Client: A tryptophan sits on a helix at the heart of this site on TnpV, a protein from Micrococcaceae. What does a nanobody need to fit around it?

The target sequence, possibly one domain of the protein: MNTYGKFAQEAWKTTAPAEYALIPDPVQWFEALGEEAAQRVGELMMELAGPDPAGEAYLEKVGRLNASKMQAEEIVRAEMLTPDPSVQQEPEEDEEESGVTQMLRVVEQINREDRAYWDEVARQEAEQD

The starting nanobody: EVQLVESGGGLVQAGGSLRLSCAASGSISSATAVGWYRQAPGKQRVVVASIFRGGSTYYSNSVKGRFTISRDNAKNTVYLQMNSLKPEDTAVYYCWLLATGPRFYWGQGTQVTVSS

In silico complex, binder last:
């Protein structure tokens, strides 16, 4: 498990123990999260560093890339790896009916698509026989 | 604020298949992870499958090889294809989403019952 996965696992144990308890194989799960974090750090590092400046010396490039990596790591730790213990679940929407109505339409579409999916599976099975 | 609604549960014979769907009211493309957990009667809640933003997946050992998680970012929907179902898979299945922050959201659940 990489350092991002180890960091996240310890942060979750400490600050989100109820969510941590949901994971039956935490080593495997946090190993996957750590790999996602490493990929994200690599992407952000390249974005933050930008193209190489003209005439850049080797040590200048090393310093710039290290600074970009440190900045990317701070973003990734904050966005992906550190649970927010102050998360609240209060419903604030006076317009819940419009959101609920949209959700119900999506659910109806999913149900229609699921029915069509299973109808297609049954048709294909009948054709194969 | 994200709301999650599960569908596709039901009664199925052992060896059968079901496809669960989870509609999200917010964008799932920016979520760190989305997934499913289940709770069987008298048991603790356990994560069975997760899919991360970059596409990597996690499956618990009890479902690996039989369940497949997927998502459709354009529809803000997460799917769980459940094959080769066993009576031990009988549970309420809940969709969950790990937003940036990170923040957790969960749905109301859908019942899956596998008869012998």
């Amino acid at each position: 498990m990489n350092t991002y996965g180890k960091f996240a696992q310890e942060a979750w144990k400490t600050t989100a123990p109820a969510e941590y308890a949901l994971i039956p194989d935490p080593v495997q799960w946090f190993e996957a999260l750590g790999e996602e974090a490493a990929q994200r750090v690599g992407e952000l590092m390249m974005e933050l560093a930008g193209p190489d400046p003209a005439g850049e010396a080797y040590l200048e490039k090393v310093g710039r890339l290290n600074a970009s990596k440190m900045q990317a790591e701070e973003i990734v730790r904050a966005e992906m790896l550190t649970p927010d213990p102050s998360v609240q679940q209060e419903p604030e929407e006076d317009e819940e009916e419009s959101g609920v109505t949209q959700m119900l339409r999506v659910v109806e579409q999913i149900n229609r698509e699921d029915r069509a999916y299973w109808d297609e599976v049954a048709r294909q099975e009948a054709e194969q026989d | 604020e994200v709301q999650l609604v599960e569908s596709g549960g039901g009664l199925v014979q052992a060896g059968g298949s079901l496809r669960l769907s989870c509609a999200a009211s917010g964008s799932i493309s920016s979520a760190t992870a989305v997934g499913w957990y289940r709770q069987a009667p008298g048991k603790q809640r356990v994560v069975v499958a997760s899919i991360f933003r970059g596409g990597s997946t996690y499956y618990s050992n009890s479902v690996k090889g039989r369940f497949t998680i997927s998502r459709d970012n354009a529809k803000n929907t997460v799917y769980l294809q459940m094959n080769s179902l066993k009576p031990e898979d009988t549970a309420v299945y809940y969709c969950w989403l790990l937003a940036t922050g990170p923040r957790f959201y969960w749905g109301q659940g859908t019942q899956v019952t596998v008869s012998s």

Consultant: Every structure and outcome here comes from a predictive model, so real binding may differ. Numbering is sequential along each chain, with no antibody scheme. That tryptophan, target Trp29, hydrogen-bonds to binder Ser50 and lies against binder Phe52, Tyr58 and Trp96. The nanobody also makes backbone hydrogen bonds to target Leu22 through its framework, Glu36 through CDR2 and Glu79 through CDR3.

Client: What does S50V+R53Y do in CDR2?

Consultant: It is expected to reduce affinity sharply. Valine lacks the hydroxyl that bonds to target Trp29, while tyrosine removes a positive charge near target Arg40. No reliable pose emerges, and the two effects cannot be separated.

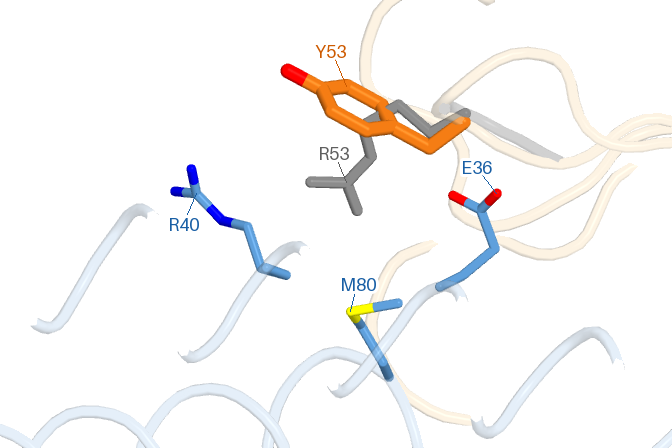
R53Y laid onto the earlier pose, with the old side chain gray, the new one orange, and target Glu36, Arg40 and Met80 blue. Each close-up shows one of several predicted models, with close polar atoms joined by dashes; some don't hold up in repeat predictions, and the text doesn't count them.

Client: And F52L+T100I?

Consultant: This candidate is expected to be a much weaker binder. In CDR2, Phe52 spans target Trp29, Ala32, Leu33 and Glu36, whereas Thr100 in CDR3 only grazes target Glu79. Leucine may cover that helix less well than a flat ring, but the new pose is too uncertain to tell.

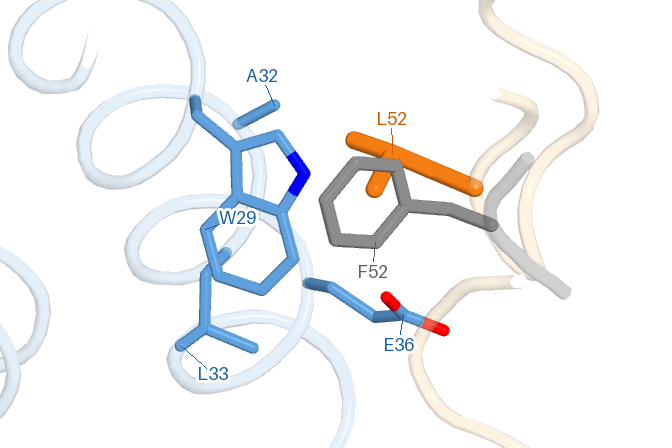
F52L beside target Trp29, Ala32, Leu33 and Glu36.

Client: How about G54R+T100P?

Consultant: Predicted binding is essentially unchanged. Binder Arg54 keeps glycine's backbone bond to target Glu36 and adds packing against Glu36 and Gln39. Proline, like threonine, just brushes target Glu79. The extra contact brings no net benefit.

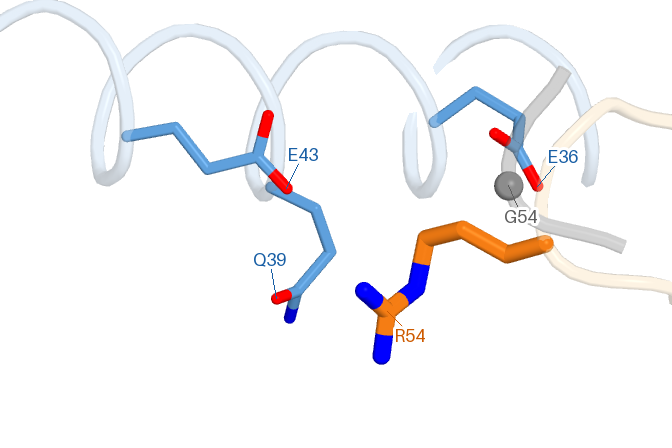
G54R near target Glu36, Gln39 and Glu43.

Client: What about S56T, also in CDR2?

Consultant: The modelled interaction stays about as strong. Serine scarcely reaches target Ala32, while threonine, with its added methyl group, rests against it and hydrogen-bonds to target Glu36. The starting design remains the parent sequence.

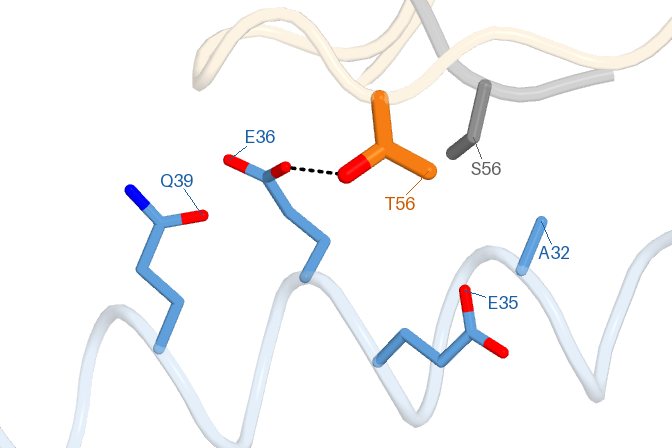
S56T with target Ala32, Glu35, Glu36 and Gln39.

Client: How does R53Y+P102Y fare?

Consultant: It is predicted to diminish binding. The charge near target Arg40 goes, as does the CDR3 proline lying against target Thr82 and Pro83. A bulky ring may fit poorly there, though the model cannot place this candidate reliably.

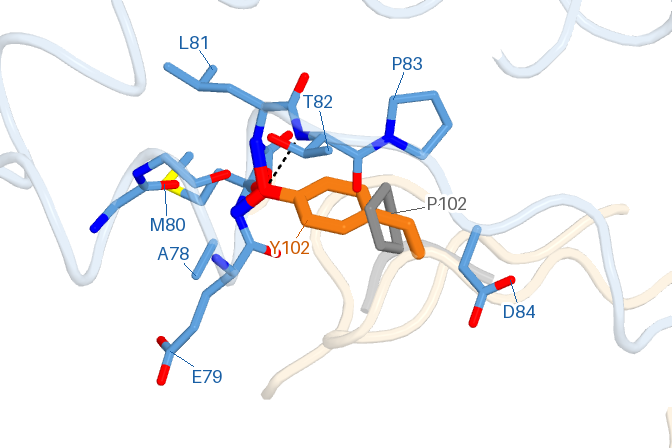
P102Y along the target stretch from Val76 to Asp84.

Client: And S56T+F104G?

Consultant: This pair is expected to enhance affinity, and it becomes the parent sequence. Binder Thr56 again meets target Ala32, while glycine gives up the CDR3 phenylalanine's contacts with target Trp12 and Glu19. The nanobody shifts, bringing its Gln44 against target Leu22 and moving Val47's packing from target Leu22 to Ile23. Since S56T alone is neutral, removing the ring probably helps, by itself or with threonine, perhaps by letting the binder settle differently.

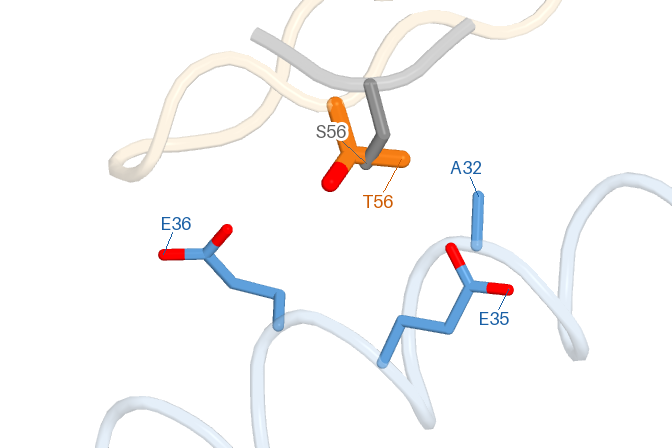
S56T beside target Ala32, Glu35 and Glu36.

Client: On that parent, what does F52L+T100Q do?

Consultant: The modelled interaction gets far weaker, with no trustworthy pose. Losing the aromatic ring against target Trp29 and Leu33 is again a plausible cause, but the threonine near target Glu79 changes too.

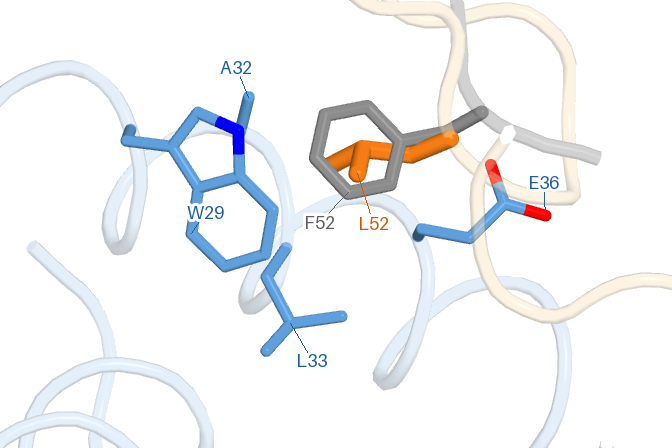
F52L laid onto the earlier pose, with target Trp29, Ala32, Leu33 and Glu36.

Client: What about T32I in CDR1?

Consultant: It is predicted to boost binding and is carried forward. Both residues touch target Met80, but nonpolar isoleucine probably suits methionine better. As the pose adjusts, binder Pro102 also reaches Met80 and binder Arg53 forms a salt bridge with target Glu36, although binder Arg103 leaves target Val87.

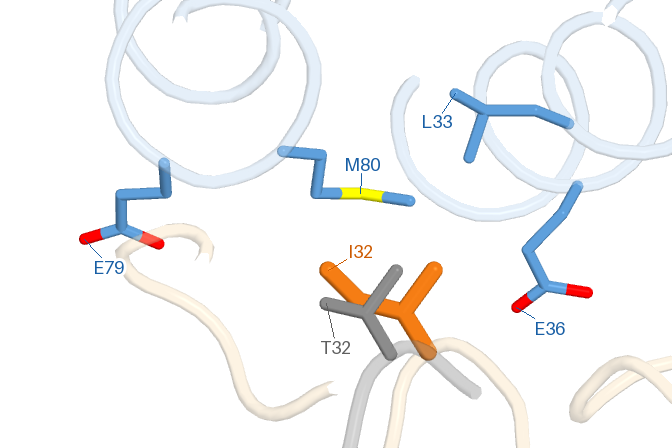
T32I among target Leu33, Glu36, Glu79 and Met80.

Client: And T100N?

Consultant: This mutation is expected to reduce affinity. Threonine and asparagine both make only glancing contact with target Glu79, so the contacts do not explain the loss.

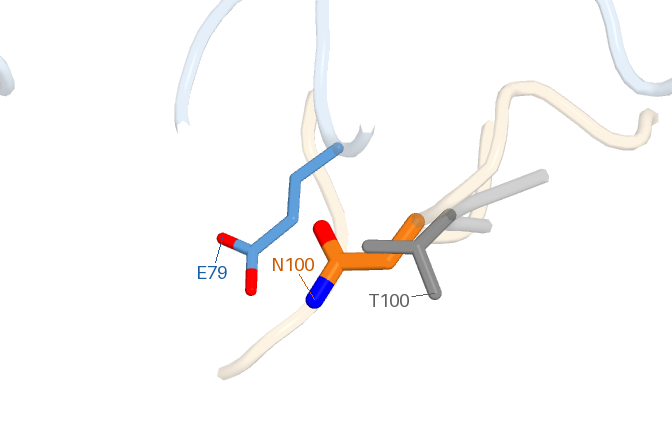
T100N near target Glu79, with the old binder laid onto the new pose.

Client: What happens with G54Q+P102V?

Consultant: Expected affinity hardly moves, so the parent sequence stays. Binder Gln54 adds packing against target Glu36 and Gln39 and a hydrogen bond to Glu43. Valine keeps proline's contacts with target Trp12, Met80, Thr82 and Pro83 and gains a backbone bond to Asp84. Losing binder Arg53's salt bridge may offset these gains.

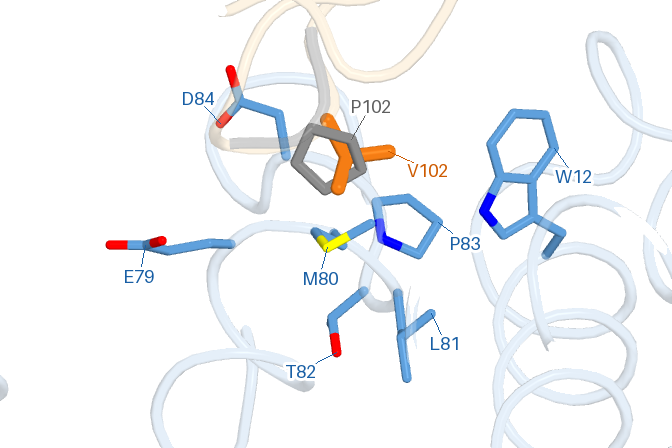
P102V with target Trp12 and the stretch from Glu79 to Asp84.

Client: How about L98R+T100S in CDR3?

Consultant: This candidate is expected to be a weaker binder. Leucine only skims target Trp29, while arginine meets target Trp12 and bonds to the Thr82 backbone. Serine remains marginal at target Glu79. Binder Thr56 gains contact with target Glu36, but the salt bridge disappears, binder Trp96 leaves target Trp29, and binder Pro102 leaves target Met80. Those losses may outweigh the additions.

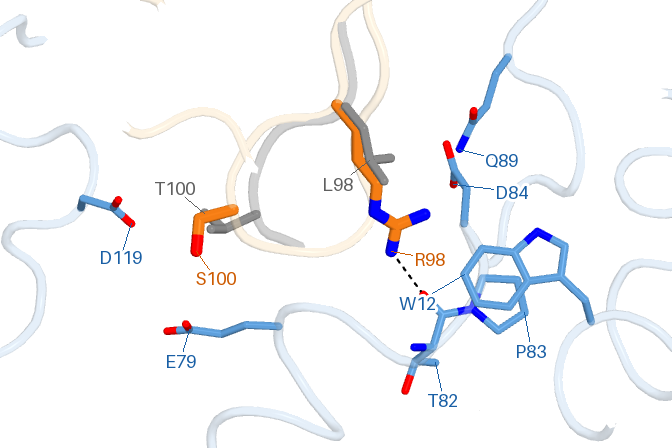
L98R+T100S near target Trp12, Glu79 and Thr82, with the old binder laid onto the new pose.

Client: And G54L+L98V?

Consultant: The modelled interaction gets weaker. Binder Leu54 adds packing against target Glu36, and Val98 reaches target Trp12. Yet the salt bridge and binder Trp96's contact with target Trp29 vanish again, and binder Tyr37 leaves target Leu22. Binder Leu98 may help position its neighbours.

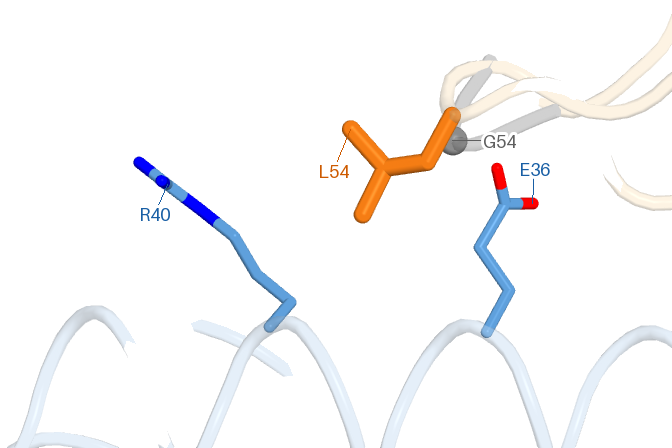
G54L near target Glu36 and Arg40, with the old binder laid onto the new pose.

Client: What does Y58N+G101L do?

Consultant: It is predicted to diminish binding greatly. In CDR2, Tyr58 hydrogen-bonds to target Asp25 and lies across Asp25, Gln28 and Trp29, while Gly101 in CDR3 pairs with the backbone of target Glu79. Asparagine may be too short and leucine may strain the loop, but no dependable pose distinguishes these possibilities.

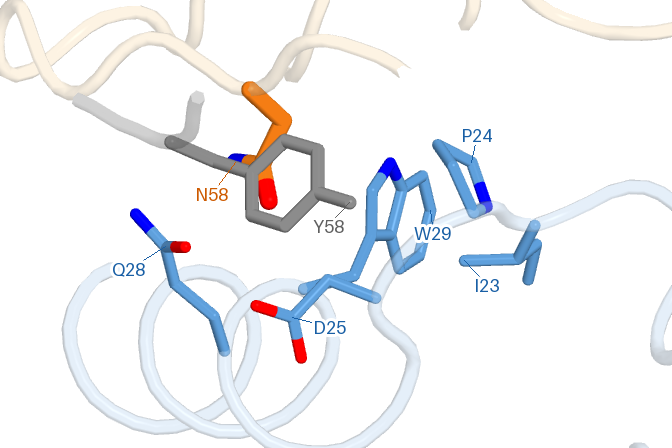
Y58N beside target Asp25, Gln28 and Trp29.

Client: How about G54Y+T100P?

Consultant: This candidate is expected to be a stronger binder and becomes the parent sequence. Binder Tyr54 keeps the backbone bond, spreads over target Glu36, Gln39, Arg40 and Glu43, and hydrogen-bonds to Glu43. Binder Arg53 trades its salt bridge for a backbone bond to Glu36, which binder Thr56 now bonds to as well. Proline still only brushes target Glu79. A broad ring with a polar tip plausibly suits these long polar side chains, though proline could contribute by stiffening CDR3.

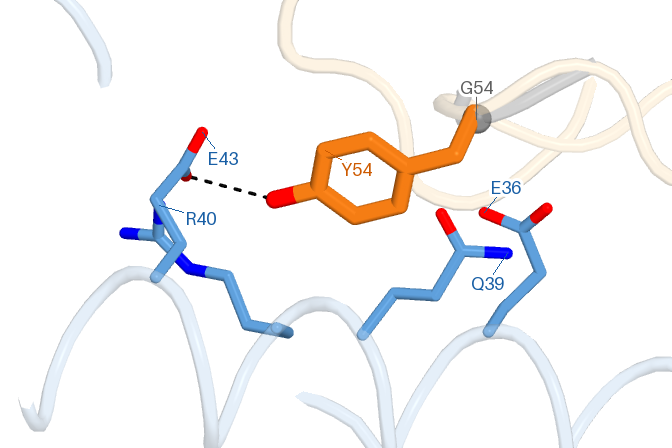
G54Y with target Glu36, Gln39, Arg40 and Glu43, the old binder laid onto the new pose.

Client: And R53Y+G55L?

Consultant: The pair is expected to reduce affinity. Binder Tyr53 keeps the backbone bond to target Glu36 and removes the like charge near Arg40, while position 55 still hardly reaches Glu36. The pose shifts, and binder Asn61 loses a backbone bond to target Asp25. Either mutation could be responsible.

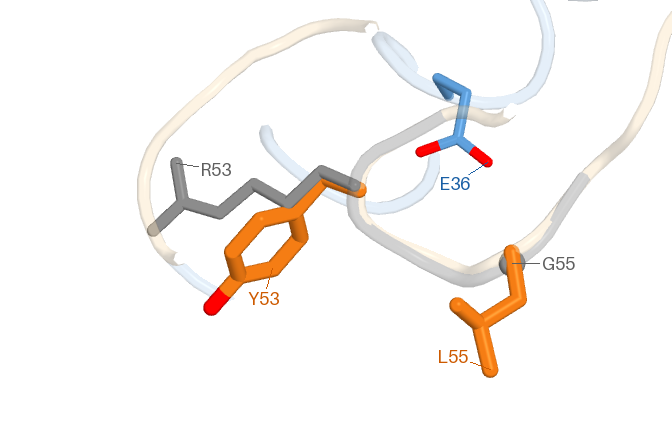
R53Y+G55L near target Glu36, with the old binder laid onto the new pose.

Client: What about Y58G?

Consultant: The modelled interaction gets much weaker. Glycine loses tyrosine's hydrogen bond to target Asp25 and its packing across Asp25, Gln28 and Trp29, leaving a faint touch on Gln28. Binder Thr56 and Asn61 lose contacts too, suggesting that this one side chain steadies the surrounding interface.

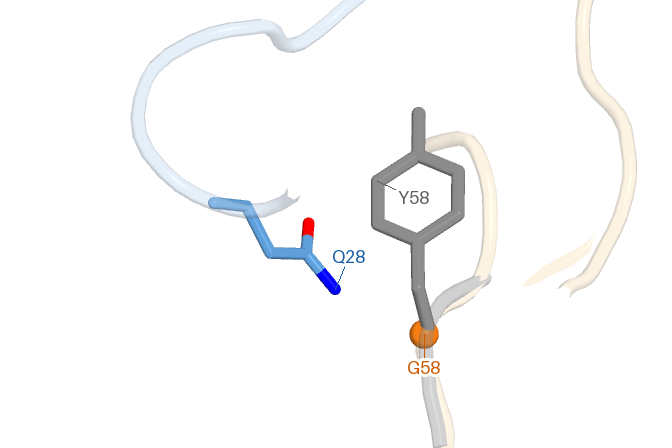
Y58G near target Gln28, with the old binder laid onto the new pose.

Client: And G26D+L98P?

Consultant: It is predicted to diminish binding severely. Position 26 in CDR1 has no stable target contact either way, and position 98 swaps a light touch on target Trp29 for one on Glu19. Binder Gln44 and Trp96 lose their packing on target Leu22 and Trp29, and binder Gly101 loses its bond to target Glu79. Proline may distort CDR3, although its effect is not isolated.

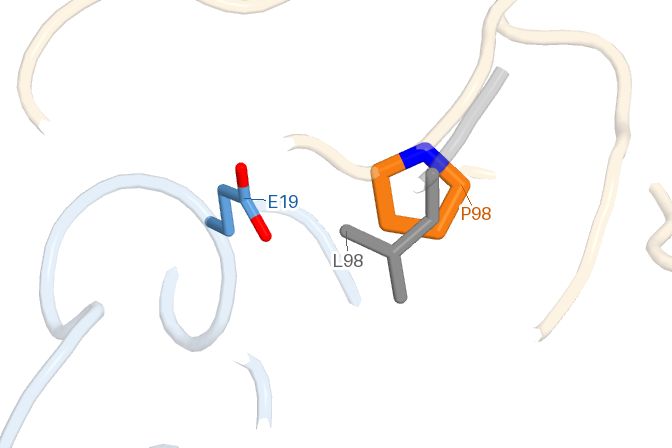
L98P near target Glu19, with the old binder laid onto the new pose.

Client: Which design comes out best overall?

Consultant: The one carrying T32I+G54Y+S56T+T100P+F104G. It is expected to be a far stronger binder than the start, and its interface is confidently predicted.

Its sequence: EVQLVESGGGLVQAGGSLRLSCAASGSISSAIAVGWYRQAPGKQRVVVASIFRYGTTYYSNSVKGRFTISRDNAKNTVYLQMNSLKPEDTAVYYCWLLAPGPRGYWGQGTQVTVSS

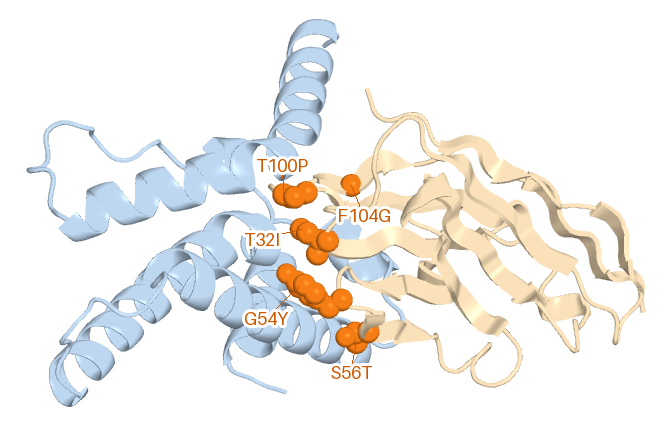
The final complex, with the target pale blue, the binder pale orange, and side chains that differ from the start as orange spheres.

Client: So what does this target want from a binder?

Consultant: The predictions favor aromatic side chains around target Trp29. Binder Tyr58 has the clearest support, accompanied by Phe52, Trp96 and the small hydroxyl of Ser50. They also favor nonpolar Ile32 beside target Met80 and, as parts of paired changes, Tyr54 along the target helix from Glu36 to Glu43 and glycine in place of Phe104. The best design keeps backbone bonds from binder Val47 and Gly101 to target Leu22 and Glu79, with a compact residue at binder position 102.

They disfavor stripping binder Tyr58 of its ring or putting asparagine at 100. Candidates that replace binder Phe52, Arg53 or Leu98 also fare worse, though always with a second mutation. Added contacts alone are a poor guide, especially when packing around target Trp29 is lost in exchange.